# Mutating a minibinder against TrbB

The starting design is a helical, 69-residue minibinder set against TrbB, the thiol-disulfide isomerase for pilin assembly in the type-F conjugative transfer system of Enterobacterales.

Target sequence: MKCFLLALLLIGGVHASTWDDIAALDALKMQAAREKAKPVVARWFRLSNGRQVNLNHWKLVLFMQSACVYCQHFDPMLRQFSAESGLSVFPYSLDGQGDAAYPHALPVPPAVMAEFFQQGMPIATPTTFLVNVNTMETFPLMQGAVDRPGLVARLDDVFQMALNKGMK

Starting binder: MTKEEIEEEFLKMAKVMFKILLKSKLGKNASKEEINKFIDSLDEEEFYKLHEGGSEELIEAFKEWLKEQ

Predicted starting complex, target first:
Amino acid sequence: MKCFLLALLLIGGVHASTWDDIAALDALKMQAAREKAKPVVARWFRLSNGRQVNLNHWKLVLFMQSACVYCQHFDPMLRQFSAESGLSVFPYSLDGQGDAAYPHALPVPPAVMAEFFQQGMPIATPTTFLVNVNTMETFPLMQGAVDRPGLVARLDDVFQMALNKGMK
Amino acid sequence: MTKEEIEEEFLKMAKVMFKILLKSKLGKNASKEEINKFIDSLDEEEFYKLHEGGSEELIEAFKEWLKEQ
Repeated sequence: MKCFLLALLLIGGVHASTWDDIAALDALKMQAAREKAKPVVARWFRLSNGRQVNLNHWKLVLFMQSACVYCQHFDPMLRQFSAESGLSVFPYSLDGQGDAAYPHALPVPPAVMAEFFQQGMPIATPTTFLVNVNTMETFPLMQGAVDRPGLVARLDDVFQMALNKGMK
Repeated sequence: MTKEEIEEEFLKMAKVMFKILLKSKLGKNASKEEINKFIDSLDEEEFYKLHEGGSEELIEAFKEWLKEQ
């Protein structure tokens, strides 16, 4: 692809022609494919029992609201923890608005709301779940705000339970 | 990350949520392989249309897709 891009650049000032357009499109496709094919670096999270989980297999689902005072303290800590650990966070907003930590939070769809809260779990924010993207299993993590040591302790407990069930 | 990369990552994450919904609602009546194939076959517009709907619409779309396989 770099040689193909260099050939396009050597043509210099080229206006669109049929074969030049095809070559340029092919070069762009190859570069985009190469960038998307970058290897995924494993993000290991070490547990208190000496075992580890690959965080690439997991997502933390956050239910938040922009008007939630507890979220205003919890969400920035969670964002920083996510950036440092590599645990992906997927934010859903019950009021349809993001916050400073998660400005792009999606409005929670009715189907997601019903699935995650239907079994007698109170509707509250912040609420967090862990999900395994390979097994499609979900694990309640916590309801309410917690500090970073509390988050780490709870992740440790839930990941140990998941590993005991044979997940990775 | 670029704006396009952020949006693509959100789409991937939202697709995972809907795979979980299908598995939860259908249990043994749907394999993970069928669920993955269905959800991953949706382009962005098709997926976000389903994302805004309810569980019944999602389940119906999956069952109709299965008939075509």

The binder's first helix provides most of the interface, laying M13, M17, F18, I20 and L21 across a largely hydrophobic target surface that includes F90, Y92, V112, F116 and M136. Its second helix reaches target T135 and M136, and H51 in its third hydrogen-bonds to target Y92.

All structures here are modeled, and every verdict on binding is a prediction from those models, not a measurement. Mutations are always in the binder, and each variant is compared with the parent sequence, the best design up to that point.

## M17I

Give me a call on M17I: keep, cut, or indifferent?

Result: Keep; predicted binding improves. Both side chains reach from helix 1 to target F90, Y92 and F116, but isoleucine trades V61 for V112 as the pose shifts. A shorter, stiffer hydrophobic residue may fit this aromatic patch more snugly. I17 joins the parent sequence.

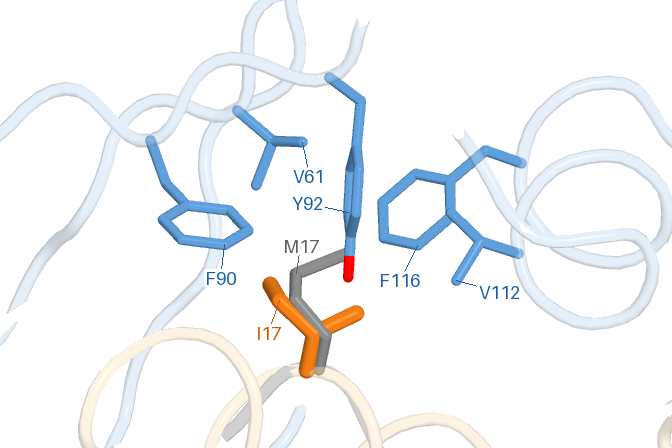
M17I with target V61, F90, Y92, V112 and F116, showing the old side chain in gray, the new in orange and target residues in blue. The close-ups each come from a single predicted structure, whose polar contacts are dashed; only those that persist from model to model count as bonds in the text.

## S24R

Please excuse the basic question, but what does S24R do to affinity for the target?

Result: Reduces it, in the model. Serine in helix 1 hydrogen-bonds to target E115, while arginine forms a salt bridge there and a hydrogen bond to T138. The cost of pinning down a long, flexible side chain may outweigh those gains. S24 stays.

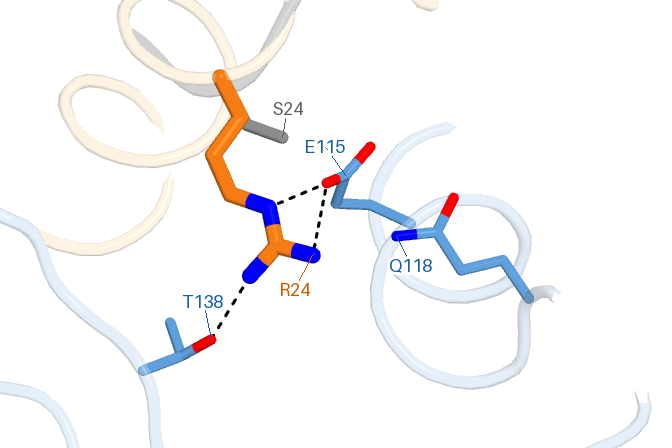
S24R with target E115, Q118 and T138.

## K32R

How would you describe the impact of K32R on binding?

Result: Negligible, by prediction. Like lysine, arginine reaches from helix 2 to target T135 and M136, and it adds a hydrogen bond to the T135 backbone. Either long, positive side chain seems adequate, and K32 stays.

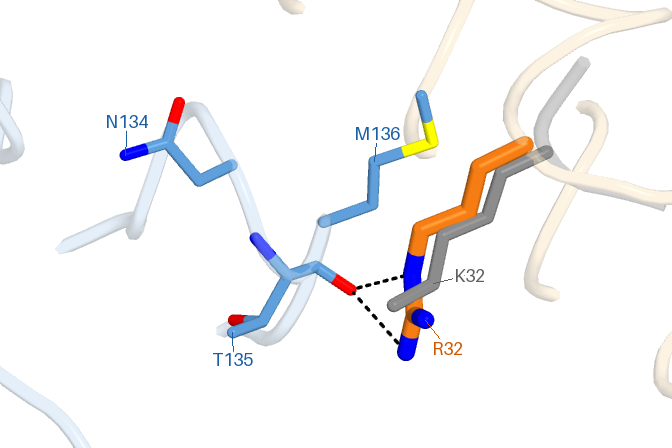
K32R with target N134, T135 and M136.

## K25P

Does K25P improve binding to the target?

Result: No, predicted binding is far worse. Both residues only graze target E115, yet binder I17 loses target F90, and binder F18 loses P109 and V112. Proline lacks the backbone hydrogen-bond donor a helix needs, so it probably distorts helix 1. K25 stays.

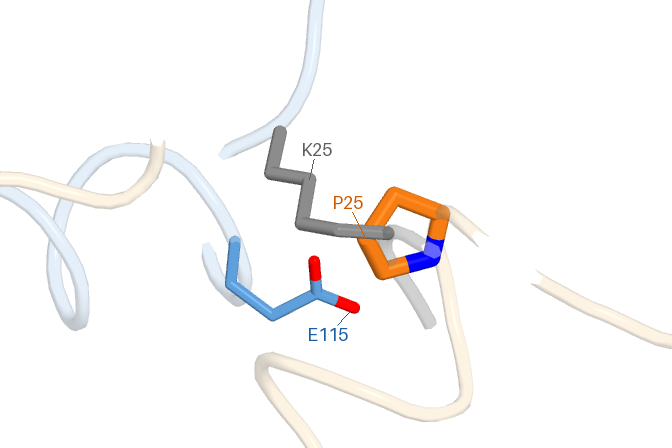
K25P with target E115.

## K25Q and K32Q

Classify the K25Q/K32Q variant as affinity-enhancing, affinity-reducing, or neutral toward the target.

Result: Affinity-reducing, as modeled. Position 25 remains marginal to target E115, while Q32 gives up T135 and only brushes M136. Binder K23 and I35 also lose M136, though binder V16 gains it and H51 settles against target Y92. Looser coverage of M136 may be the cost, but neither mutation can be blamed alone. Both lysines stay.

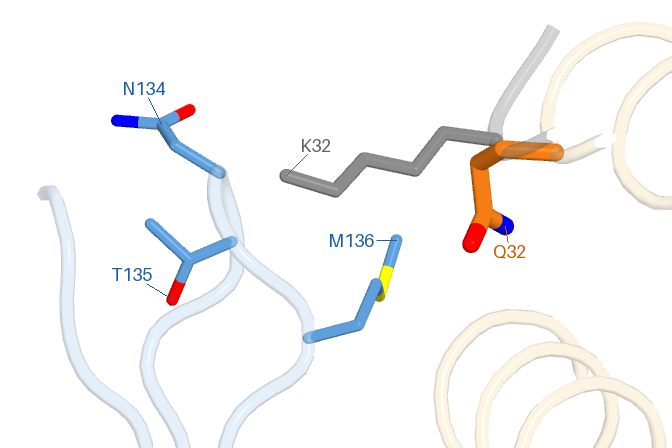
K32Q with target N134, T135 and M136.

## L21E

Does L21E strengthen how the binder holds onto the target?

Result: No, predicted binding gets far weaker. Leucine in helix 1 rests against target A111, V112 and E115; with glutamate, the binder cannot be placed reliably. A negative charge beside nonpolar residues and another glutamate is a likely cause. L21 stays.

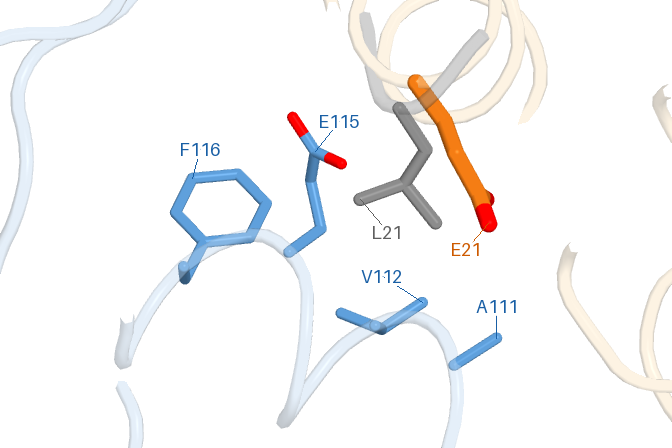
L21E with target A111, V112, E115 and F116.

## V16L

Give me a call on V16L: keep, cut, or indifferent?

Result: Indifferent; computed binding is flat. Valine and leucine both lean from helix 1 onto target V133, and the extra carbon finds no new partner. V16 stays.

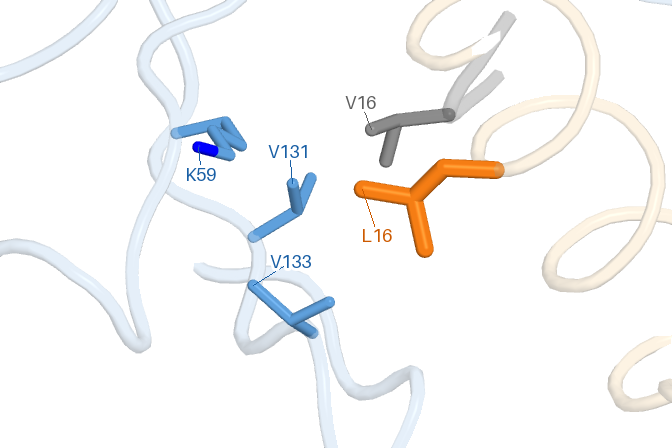
V16L with target K59, V131 and V133.

## M13N and K19R

Please excuse the basic question, but what do M13N and K19R together do to affinity?

Result: They are predicted to raise it. In helix 1, N13 keeps methionine's contacts with target K59 and F90 and adds a hydrogen bond to K59, which binder V16 now touches too. R19 lies against target M136 as lysine did. The amide plausibly suits the charged K59, though this variant cannot divide the credit. Both mutations join the parent sequence.

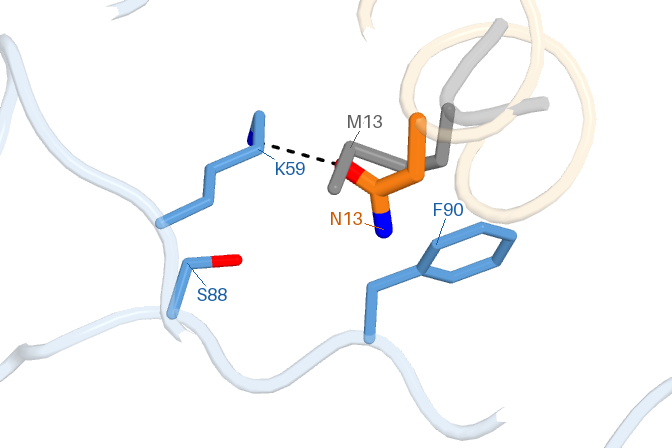
M13N with target K59, S88 and F90.

## K32D

How would you describe the impact of K32D on binding?

Result: Strongly negative, the model says. Aspartate gives up target T135 and M136. Binder I17 and F18 lose target V112, and F18 also loses P109, despite new packing by binder I20 and H51. Position 32 appears to need length, positive charge or both. K32 stays.

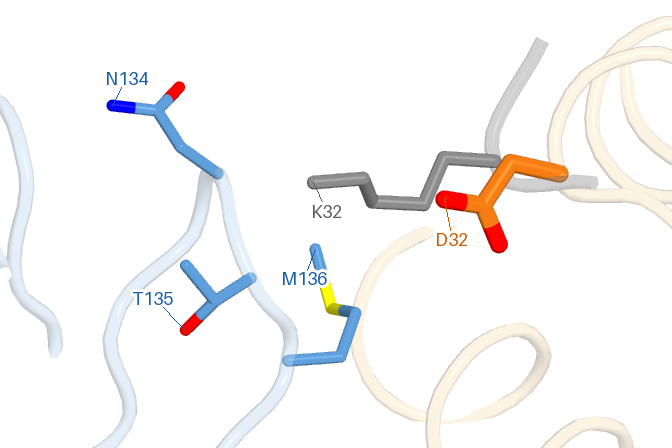
K32D with target N134, T135 and M136.

## E8D and A14L

Do E8D and A14L together improve binding to the target?

Result: No, they make predicted binding far worse. D8 loses a faint contact with target K36, and L14 meets target F90 as alanine did. The pose shifts: binder E9 and K23 gain hydrogen bonds, but I17 and F18 leave target V112. Leucine's bulk may pry helix 1 out of position, though it is not tested alone. Neither mutation is kept.

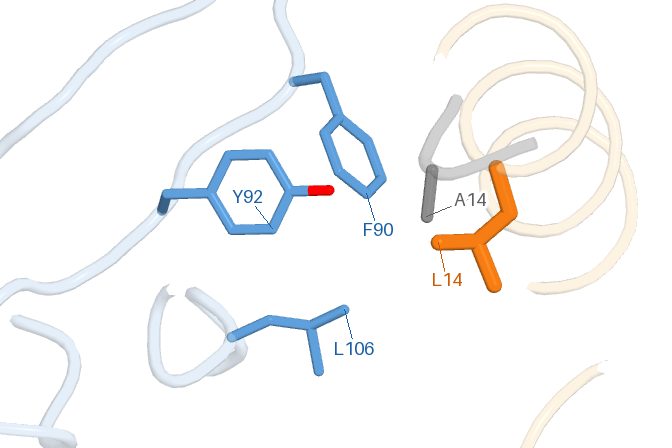
A14L with target F90, Y92 and L106.

## G53I

Classify G53I as affinity-enhancing, affinity-reducing, or neutral toward the target.

Result: Sharply affinity-reducing, by prediction. Either residue in this loop only skims target P110 and A111. However, binder H51 loses its hydrogen bond to target Y92, while binder I17 and I35 lose F116 and M136, respectively. The loop may need a backbone shape that glycine adopts easily and isoleucine resists. G53 stays.

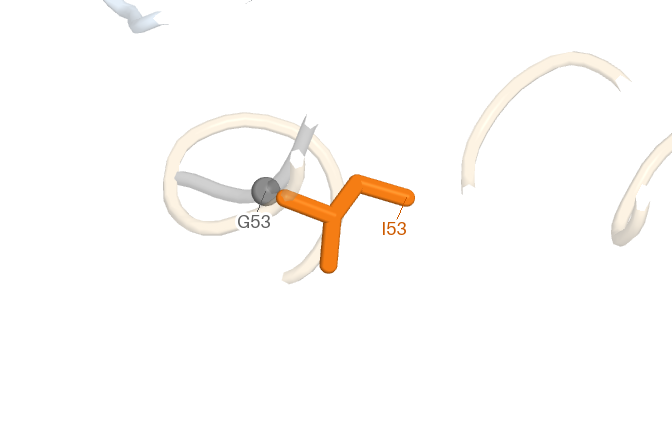
G53I, with no target residue near enough to be drawn.

## K32R on the current parent sequence

Does K32R now strengthen how the binder holds onto the target?

Result: No, modeled binding stays roughly where it was. Arginine again covers target T135 and M136, this time without the backbone hydrogen bond. The two positive residues look interchangeable, and K32 stays.

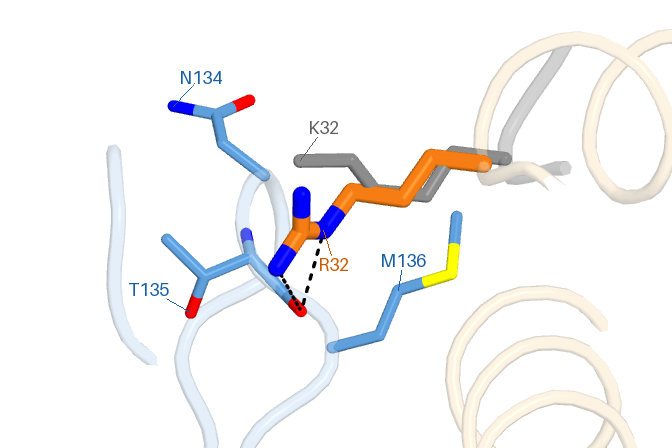
K32R with target N134, T135 and M136.

## F10Y and N13H

Give me a call on F10Y with N13H: keep, cut, or indifferent?

Result: Cut; predicted binding worsens greatly. In helix 1, Y10 retains target F90, H104 and L106 and adds P91. H13 still touches target K59 and F90, but hydrogen-bonds to S88 instead of K59. The added bulk or the lost K59 bond could be responsible; the two mutations cannot be separated here.

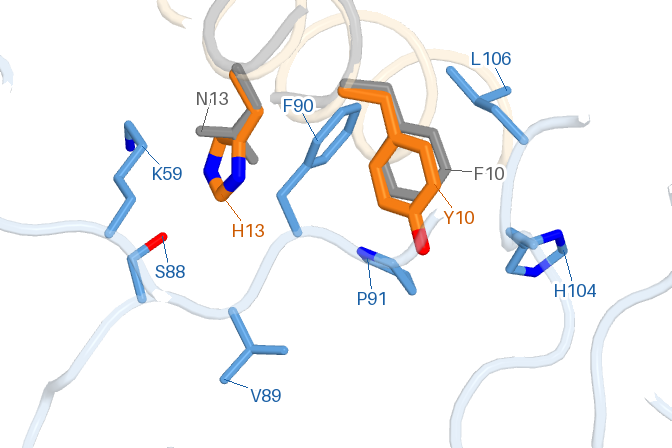
F10Y and N13H with target K59, S88, V89, F90, P91, H104 and L106.

## T2S and N13Q

Please excuse the basic question, but what do T2S and N13Q together do to affinity?

Result: They reduce it, as computed. Position 2, in a loop, has no lasting target contact either way. Q13 keeps the hydrogen bond to target K59 and adds one to S88, but binder I17 loses target V112 and F116, and binder I20 loses T138. The longer amide may displace helix 1, although T2S could contribute. Neither is kept.

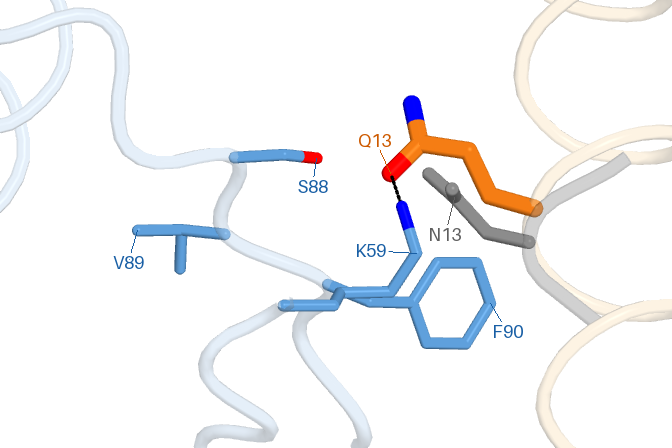
N13Q with target K59, S88, V89 and F90.

## N13M

How would you describe the impact of N13M on binding?

Result: Negative, in the model. Methionine abandons target K59 to lie along S88, V89 and F90. Binder V16 also loses K59, and I17 loses target V112. With R19 unchanged, this reversal shows that asparagine itself helps, probably as a short hydrogen-bond partner for K59. N13 stays.

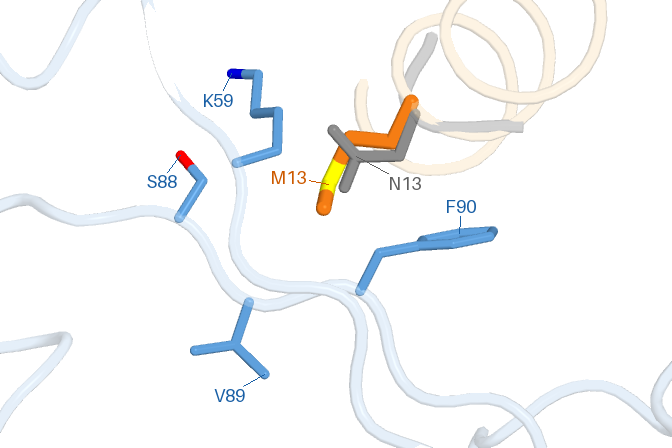
N13M with target K59, S88, V89 and F90.

## V16E

Does V16E improve binding to the target?

Result: No, it makes predicted binding worse. Glutamate still touches target K59 and V133 but forms no salt bridge, while binder I17 and I20 lose target V112 and T138, respectively. Since leucine is tolerated here, the site seems to prefer a nonpolar residue. V16 stays.

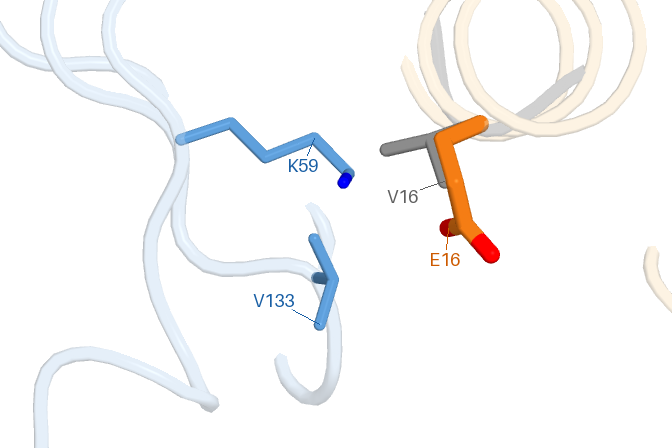
V16E with target K59 and V133.

## E8K

Classify E8K as affinity-enhancing, affinity-reducing, or neutral toward the target.

Result: Neutral, by prediction. The helix 1 glutamate forms a salt bridge with target K36 in the starting design but hardly reaches it in the parent sequence, and lysine finds no stable partner. This tolerance hints that A14L drives the earlier E8D/A14L loss. E8 stays.

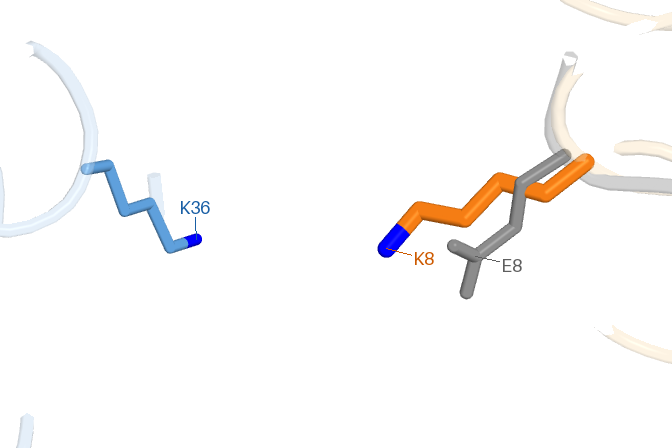
E8K with target K36.

## F10Q

Does F10Q strengthen how the binder holds onto the target?

Result: Yes, it is predicted to strengthen binding. Phenylalanine rests against target F90, H104 and L106. Glutamine gives up F90, keeps L106 and hydrogen-bonds to the H104 backbone. A slim amide may suit this loop's available backbone better than a ring does. Q10 joins the parent sequence.

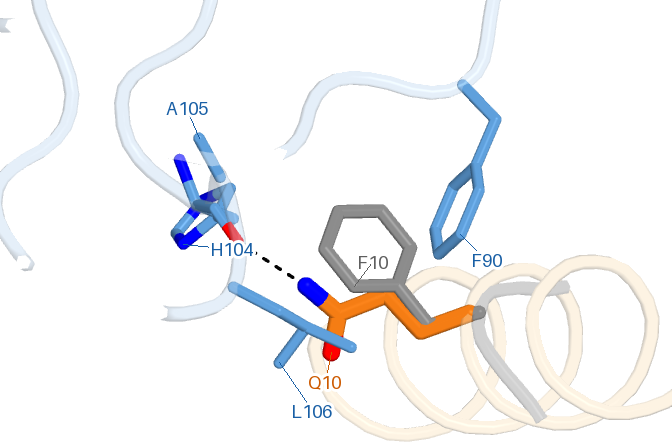
F10Q with target F90, H104, A105 and L106.

## The resulting design

The best design overall carries F10Q, M13N, M17I and K19R. It is predicted to bind far better than the starting design, with a confidently modeled interface.

Final binder: MTKEEIEEEQLKNAKVIFRILLKSKLGKNASKEEINKFIDSLDEEEFYKLHEGGSEELIEAFKEWLKEQ

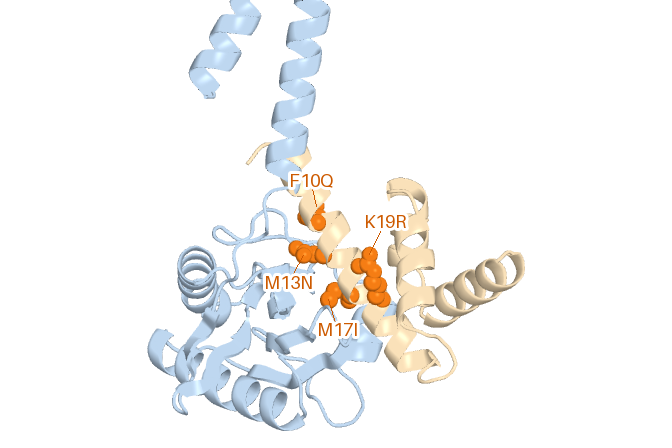
The whole final complex, with the target in pale blue, the binder in pale orange and side chains that differ from the start as orange spheres.

## What TrbB wants from a binder

The predictions favor a hydrophobic center on helix 1. Binder I17, F18, I20 and L21 cover the target surface from F90 and Y92 across V112 and F116 to M136. Position 16 takes valine or leucine, and position 14 is probably best left small.

Around that center, they favor modest polar side chains: binder Q10 for the target H104 backbone, N13 for K59 and S24 for E115. Binder H51 supplies a hydrogen bond to target Y92. Near target M136, position 32 suits lysine or arginine, while any separate benefit of R19 remains unknown.

They disfavor acidic residues at binder positions 16, 21 and 32, arginine at 24, proline at 25 and isoleucine in place of G53. An extra hydrogen bond is no guarantee of better predicted binding, especially when I17 or F18 loses its hydrophobic partners.